# Mutating a minibinder against a periplasmic heavy metal sensor

The target was a periplasmic heavy metal sensor from Pseudomonadota, possibly a single domain of the full protein. Its binding site was mostly helical, with nonpolar and aromatic side chains lying among histidines and charged residues.

Target sequence: MMNRAITQCQITIKHTITFFTLMMLFTVSVNAAQIPDPALSQKKAIDQMHNKLHNEQASAKEKETQVLKELNEITINENIKLEDINAKIDELMAAKTEIMRLRYAHLVEMRKILSDDQKIDYDKALLQRSTVK

The binder had 67 residues arranged in three helices, the first of which supplied most of the interface.

Starting sequence: EEEEEEEEIIALYFMMDALMVGPDETDEDDEAIEMMYDFAAAGNLKKAKKTLKKLQKRMRRRRKRLL

Predicted starting complex, target first:
Amino acid sequence: MMNRAITQCQITIKHTITFFTLMMLFTVSVNAAQIPDPALSQKKAIDQMHNKLHNEQASAKEKETQVLKELNEITINENIKLEDINAKIDELMAAKTEIMRLRYAHLVEMRKILSDDQKIDYDKALLQRSTVK
Amino acid sequence: EEEEEEEEIIALYFMMDALMVGPDETDEDDEAIEMMYDFAAAGNLKKAKKTLKKLQKRMRRRRKRLL
Repeated sequence: MMNRAITQCQITIKHTITFFTLMMLFTVSVNAAQIPDPALSQKKAIDQMHNKLHNEQASAKEKETQVLKELNEITINENIKLEDINAKIDELMAAKTEIMRLRYAHLVEMRKILSDDQKIDYDKALLQRSTVK
Repeated sequence: EEEEEEEEIIALYFMMDALMVGPDETDEDDEAIEMMYDFAAAGNLKKAKKTLKKLQKRMRRRRKRLL
């Protein structure tokens, strides 16, 4: 019973995937071989990295919002147990941790494609944010 | 002229990255950063800079309250 519904979904997905596969082949360019201008390749790579971060963190930000909403809703329940509150807090912190991991992974990846001079400016901007000096 | 704009766009990406990893980031800050990114990706340098200026002003006011 379930297998037939899954098979019909897979057939529909295959037709849609054919169109998106062609588009993904253009977006999954691994080397500069398809981008002859190295300067354009760096800007394009930076654009793609920011788009990737935006898309990846959207799910975790949505999770953070939903878990916070749930935490507040259960907190006002007369029968709530503190251990359930603490478990929901752990879920909330896990979502926040995922967002931070995605953002800092992006910073690390950005530095890999920057020139040494660009890294100086990049690092300066980051350190000014934390007011280290 | 186009080379200078590209340099400025890249500098805005650096500022966006630095702003999004703050200890006191808010949902409003995230929305402003997303707007800056959208404007920069679309090549709208003027609106991206305007959004950055407004965000930096808001963040400076917030830091003063913490003193």

All structures and binding changes described here were predicted by computation, not observed in experiments. Each mutant was made from, and compared with, the current lead, meaning the best design up to that point.

## L to K at position 19

Binder L19, near the end of helix 1, rested against target R129. With lysine there, the mutant was predicted to bind far more weakly than the current lead. No reliable pose emerged, so the contacts offered no explanation, although a charged side chain may have been a poor substitute for leucine's nonpolar surface.

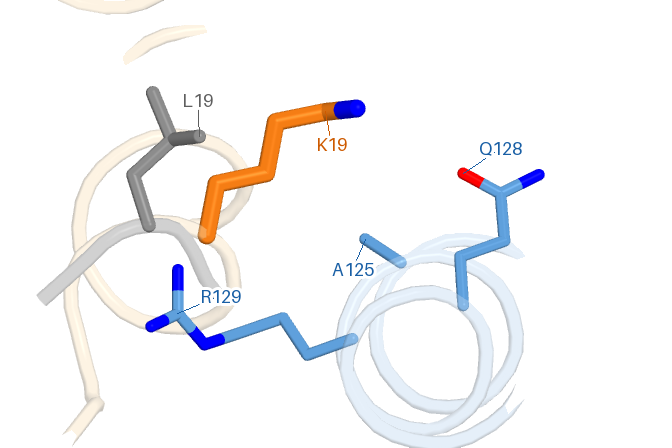
L to K at position 19 near target A125, Q128 and R129, with the old side chain gray, the new one orange and target residues blue. These views use one predicted model apiece and draw its polar contacts as dashes; the text counts only contacts that most of the models share.

## I to A at position 9, F to R at 14, L to Q at 19, P to A at 23

In binder helix 1, I9 touched target K43, and F14 sat among target M110, L114, Q118, D121 and Y122. Binder L19 and, faintly, loop residue P23 met target R129. Together the mutations pushed predicted binding downward.

The binder shifted, and none of the new residues held a stable contact. Arginine probably suited the largely nonpolar patch around position 14 poorly, but its effect was not isolated.

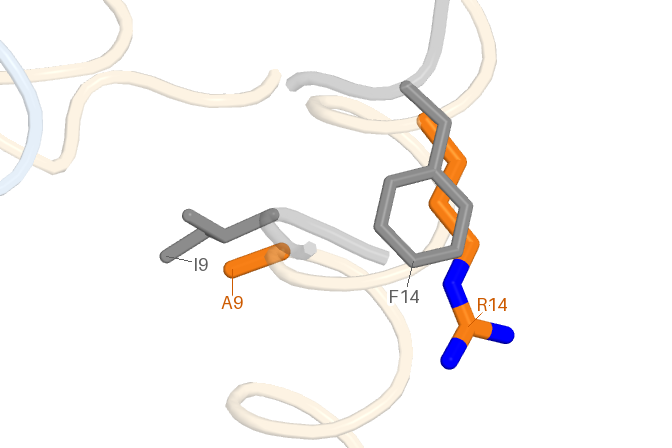
F to R at position 14 and I to A at position 9, with the old binder superimposed on the new pose.

## Y to F at position 13, F to G at 14, L to Q at 19, D to E at 30

Binder Y13 lay against target I46 and H50 and hydrogen-bonded to D47. Binder D30, in helix 2, formed salt bridges with target K61 and R103. Replacing both, along with binder F14 and L19, rendered the design far less potent at binding in the prediction.

The binder could not be placed with confidence. Glycine removes side-chain packing and tends to destabilize helices, making it a plausible cause among the four.

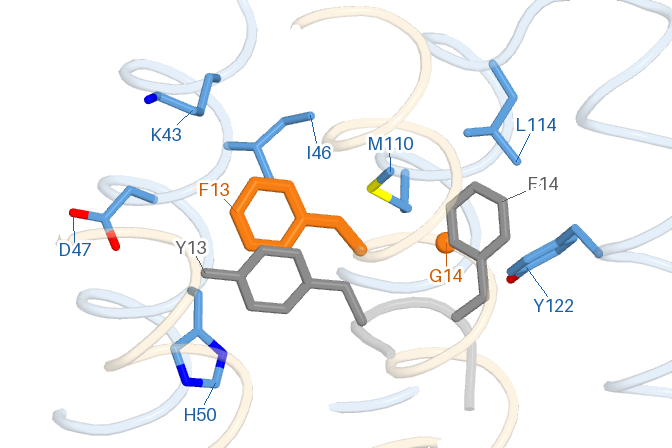
F to G at position 14 and Y to F at position 13, with target K43, I46, D47, H50, M110, L114 and Y122.

## I to N at position 10, Y to T at 13, F to Y at 14, D to E at 24

Binder I10 grazed target Q42 and Q118, one turn from the binder's aromatic pair Y13 and F14. In the binder's loop, D24 paired with target R129. Predicted binding strength for this mutant seemed lower than for the current lead.

Binder N10 hydrogen-bonded to target Q42 and the A39 backbone, while binder Y14 kept most of the packing and E24 kept the salt bridge. However, binder T13 lacked the bond to target D47, and binder D17 lost its bond to target Y122. These losses may have outweighed the gains.

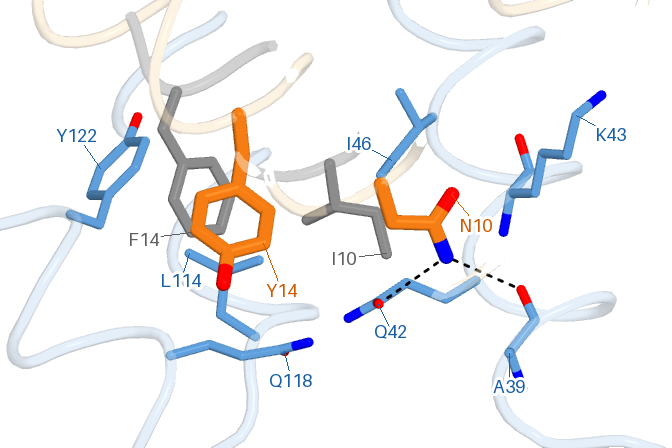
F to Y at position 14 and I to N at position 10, with target A39, Q42, K43, I46, L114, Q118 and Y122.

## D to W at position 17, A to E at 18, D to Q at 30, M to Q at 59

Binder D17 hydrogen-bonded to target H50, H106 and Y122, and binder A18 lay against target A125 and R129. Binder D30 supplied its salt bridges, while M59 in helix 3 brushed target R129. As a result of the mutations, much predicted affinity was lost.

No dependable pose was found. Bulky tryptophan probably could not reproduce aspartate's polar network, though crowding at position 18 or the lost charge at 30 could also have mattered.

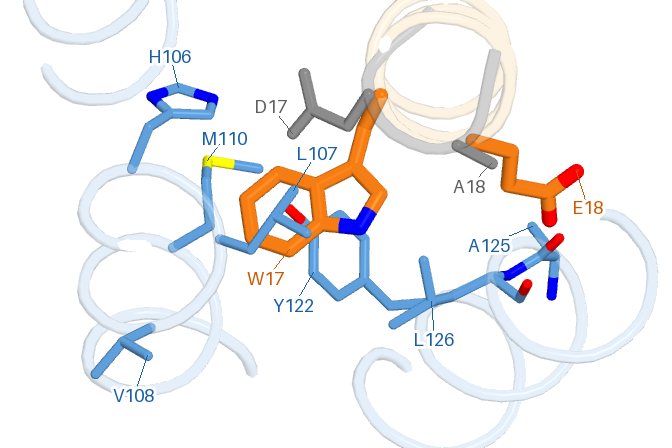
D to W at position 17 and A to E at position 18, laid onto the earlier pose beside target H106, L107, M110, Y122 and A125.

## Y to H at position 13, F to N at 14, M to G at 20, E to Y at 25

Besides the aromatic pair, this mutant replaced binder M20, which touched target L53, R103 and H106, and binder E25, which paired with target R103. When binding was evaluated computationally, the combination hurt it.

The binder adopted a different pose, in which its H13 grazed target Q10 and the other new residues found no lasting partner. Stripping nonpolar surface from helix 1 probably unseated it.

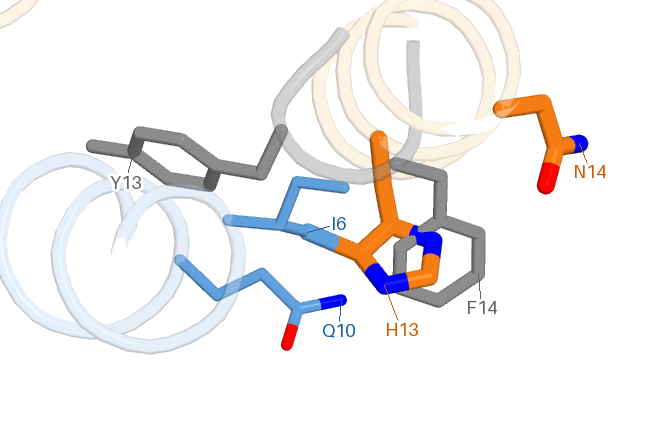
Y to H at position 13 and F to N at position 14 near target I6 and Q10, with the old binder overlaid on the new pose.

## E to M at position 6

Binder E6, early in helix 1, leaned on target K43. The methionine mutant and the current lead were predicted to bind about equally. Methionine kept that contact and added target A39, suggesting that the position did not require a negative charge. The mutation was not kept.

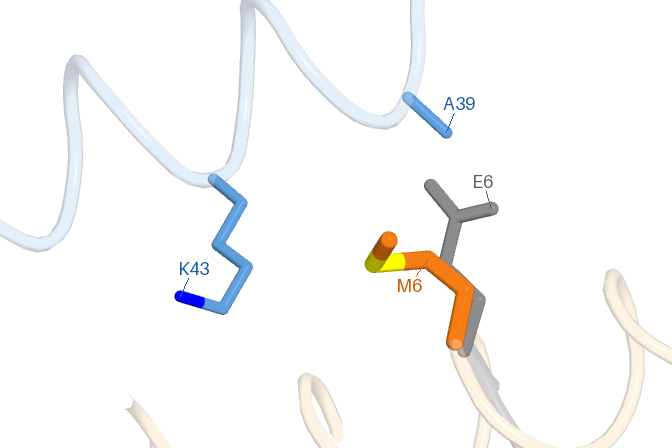
E to M at position 6 beside target A39 and K43, with the old binder overlaid on the new pose.

## A to Q at position 18

The methyl group of binder A18 faced target A125 and R129. Glutamine pushed predicted binding downward. It touched the same residues, so the contacts did not explain the decline, but a longer polar side chain may have fitted less easily where the helices met.

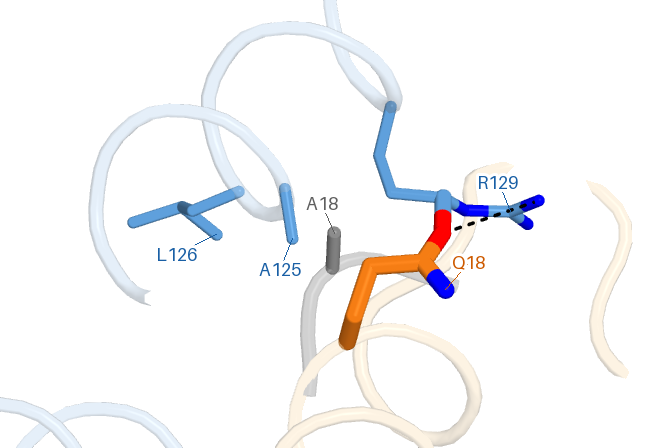
A to Q at position 18, with target A125, L126 and R129.

## F to I at position 14

Binder F14 spanned the target patch that included M110, L114 and Y122. Isoleucine left the modelled binder about as potent at binding as the current lead. It retained target L114, Q118 and Y122 but no longer reached M110 or D121. A smaller nonpolar side chain apparently sufficed, and the starting design remained the lead.

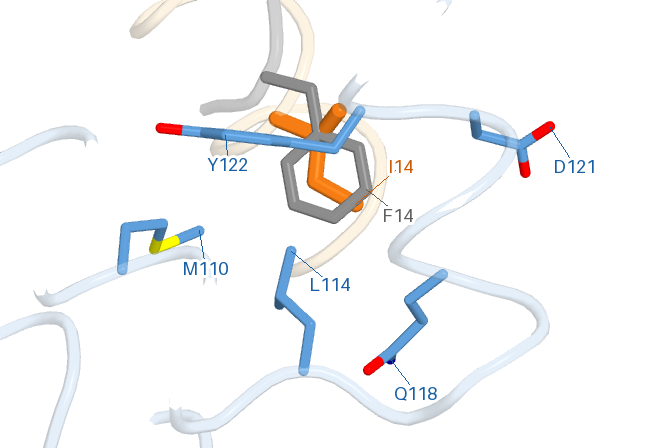
F to I at position 14, with target M110, L114, Q118, D121 and Y122.

## E to W at position 25

Binder E25, in the loop after helix 1, formed a salt bridge with target R103. Predicted binding strength with tryptophan was far higher than for the current lead, and this mutant became the new lead.

Tryptophan only brushed target R103, so its own contacts did not explain the gain. Elsewhere, binder D17 now packed against target H50, and the backbone of binder A40 hydrogen-bonded to target K43. The effect may have been indirect, perhaps through a changed loop shape or less repulsion within this acidic stretch.

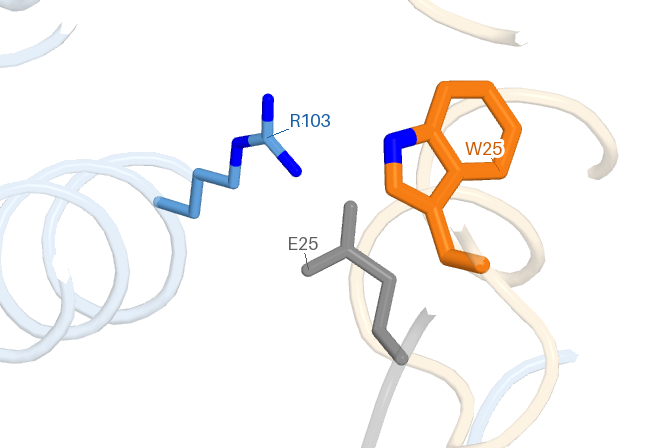
E to W at position 25, with target R103.

## E to A at position 6, M to E at 15, A to G at 40, K to E at 53

In the new lead, binder E6 touched target L40 and K43, and binder A40 in helix 2 made its backbone bond to target K43. Binder M15 and K53 had no stable target partners. As a result of these mutations, predicted affinity was gained, and all four were carried forward.

Binder A6 nestled against target A39, L40 and K43, and binder G40 kept the backbone bond. Binder E3 gained hydrogen bonds to the backbone of target A39 and L40, while neither new glutamate engaged the target. Smaller side chains may have let the helices settle closer, but no single mutation could be credited.

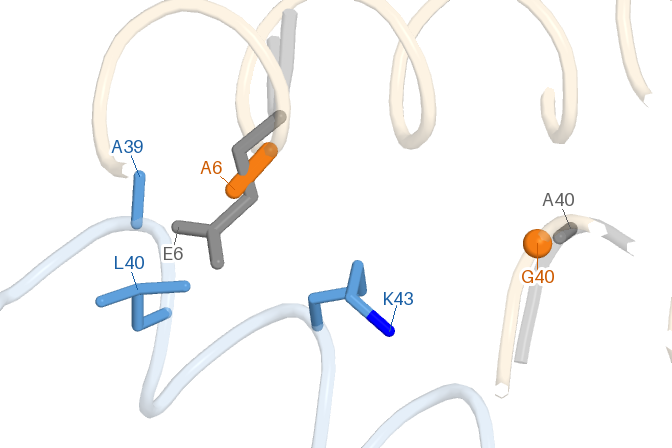
E to A at position 6 and A to G at position 40, with target A39, L40 and K43.

## E to H at position 3, A to L at 6, D to L at 17, A to R at 41

Binder E3 and A6 met target A39 and L40, binder D17 bonded to target H50 and H106, and binder A41 contacted target K43 and D47. In the computed evaluation, this combination hurt binding severely.

Binder H3 bonded to target D37, binder L6 kept its packing, and binder R41 paired with target D47. Yet position 3 lost its bonds to the target backbone, and binder L17 merely packed against target L107 and M110. The new contacts probably could not repay the lost hydrogen bonds, including those to the histidines.

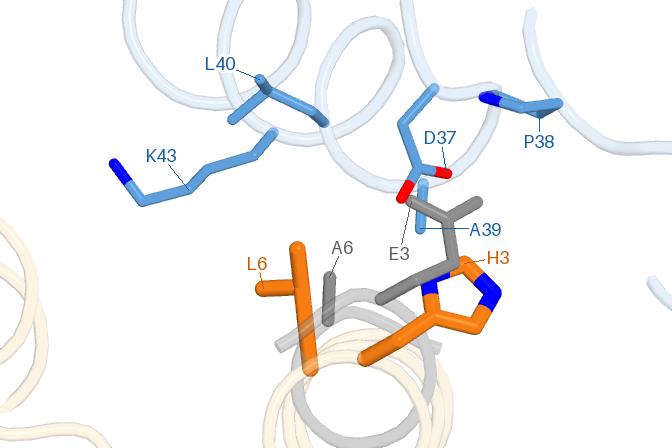
E to H at position 3 and A to L at position 6, with target D37, P38, A39, L40 and K43.

## Q to E at position 56

Binder Q56, in helix 3, had no persistent target contact. The mutant was predicted to bind about the same as the current lead and was not kept. Glutamate also stayed clear of the target, which probably explained the indifference.

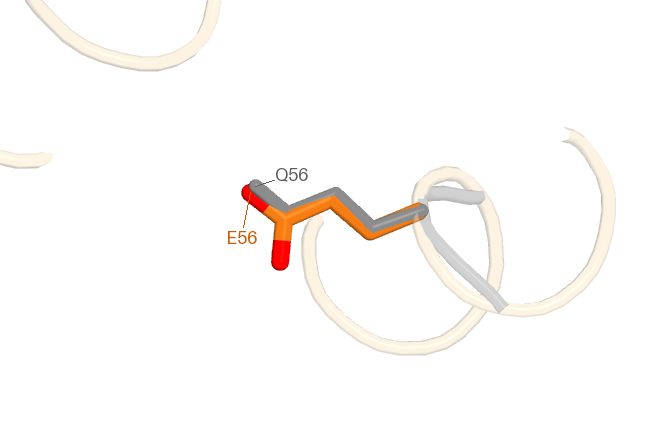
Q to E at position 56 of the binder.

## L to E at position 19

In the current lead, binder L19 only grazed target R129. Glutamate pushed predicted binding sharply downward.

It formed a salt bridge with target R129, but the pose shifted and binder E3 lost its hold on target A39. Since lysine had also fared badly, leucine's nonpolar character seemed to matter more than charge pairing, perhaps by supporting the binder's own structure.

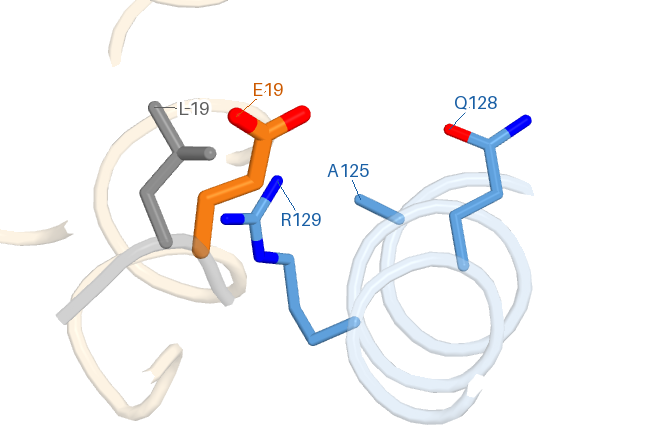
L to E at position 19, with target A125, Q128 and R129.

## E to L at position 7, I to V at 10, D to N at 17, L to F at 19

Binder E7 and L19 lightly touched target A39 and R129, respectively. Binder I10 lay against target Q42, K43 and I46, and binder D17 bridged target H50 and H106. The mutations were predicted to render the binder far less potent at binding.

The pose shifted, leaving binder L7 and V10 without stable partners, although F19 met target R129. Binder N17 bonded to target H106 but not H50. Losing aspartate's charge may have contributed, as may the altered packing.

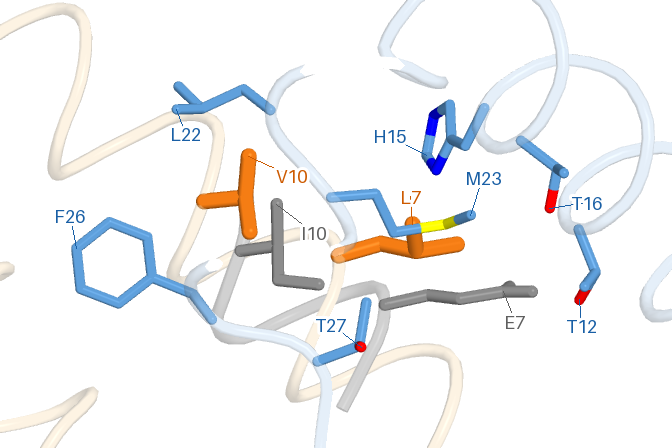
I to V at position 10 and E to L at position 7, with the old binder overlaid on the new pose near target T12, H15, T16, L22, M23, F26 and T27.

## E to S at position 34

Binder E34, in helix 2, hydrogen-bonded to target H54. Predicted binding strength with serine seemed about level with the current lead, which was retained. Serine scarcely reached the histidine, suggesting that this bond contributed little.

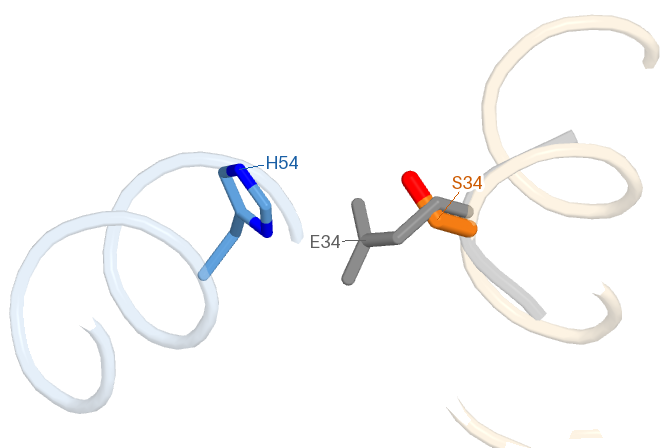
E to S at position 34, with target H54.

## F to I at position 14 in the later lead

Binder F14 still occupied its original patch on the target. With isoleucine, predicted affinity was neither appreciably gained nor lost. The smaller residue touched target L114 and Y122, again suggesting that nonpolar packing mattered more than an aromatic ring. Phenylalanine stayed in the lead.

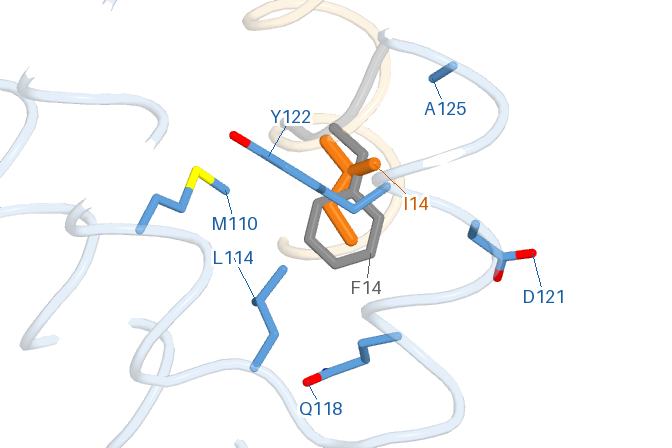
F to I at position 14, with target M110, L114, Q118, D121, Y122 and A125.

## The final design and what the target favored

The best design combined E to W at position 25 with E to A at 6, M to E at 15, A to G at 40 and K to E at 53. It was predicted to bind far better than the start, with a confidently modelled interface.

Final sequence: EEEEEAEEIIALYFEMDALMVGPDWTDEDDEAIEMMYDFGAAGNLKKAKKTLEKLQKRMRRRRKRLL

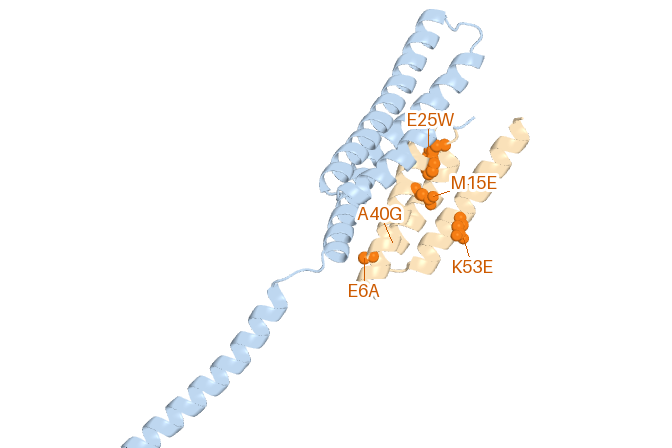
The final complex, with the target pale blue, the binder pale orange and side chains that differ from the start as orange spheres.

The predictions favored an interface carried by binder helix 1, with packing from I10, Y13, M20 and V21, phenylalanine or isoleucine at 14, and a small alanine at 18. Aspartate at 17 appeared to suit target H50 and H106, although it was never mutated alone. Around this core, binder E3 bonded to the target backbone, and binder D24 and D30 paired with target R129, K61 and R103.

Tryptophan at binder position 25 gave the clearest predicted gain, and small residues at 6 and 40 belonged to a favorable combination. Positions 34 and 56 tolerated the changes tried. The predictions argued against either charge at 19, a longer polar residue at 18, and combinations that removed the aspartate at 17 or stripped nonpolar surface from helix 1.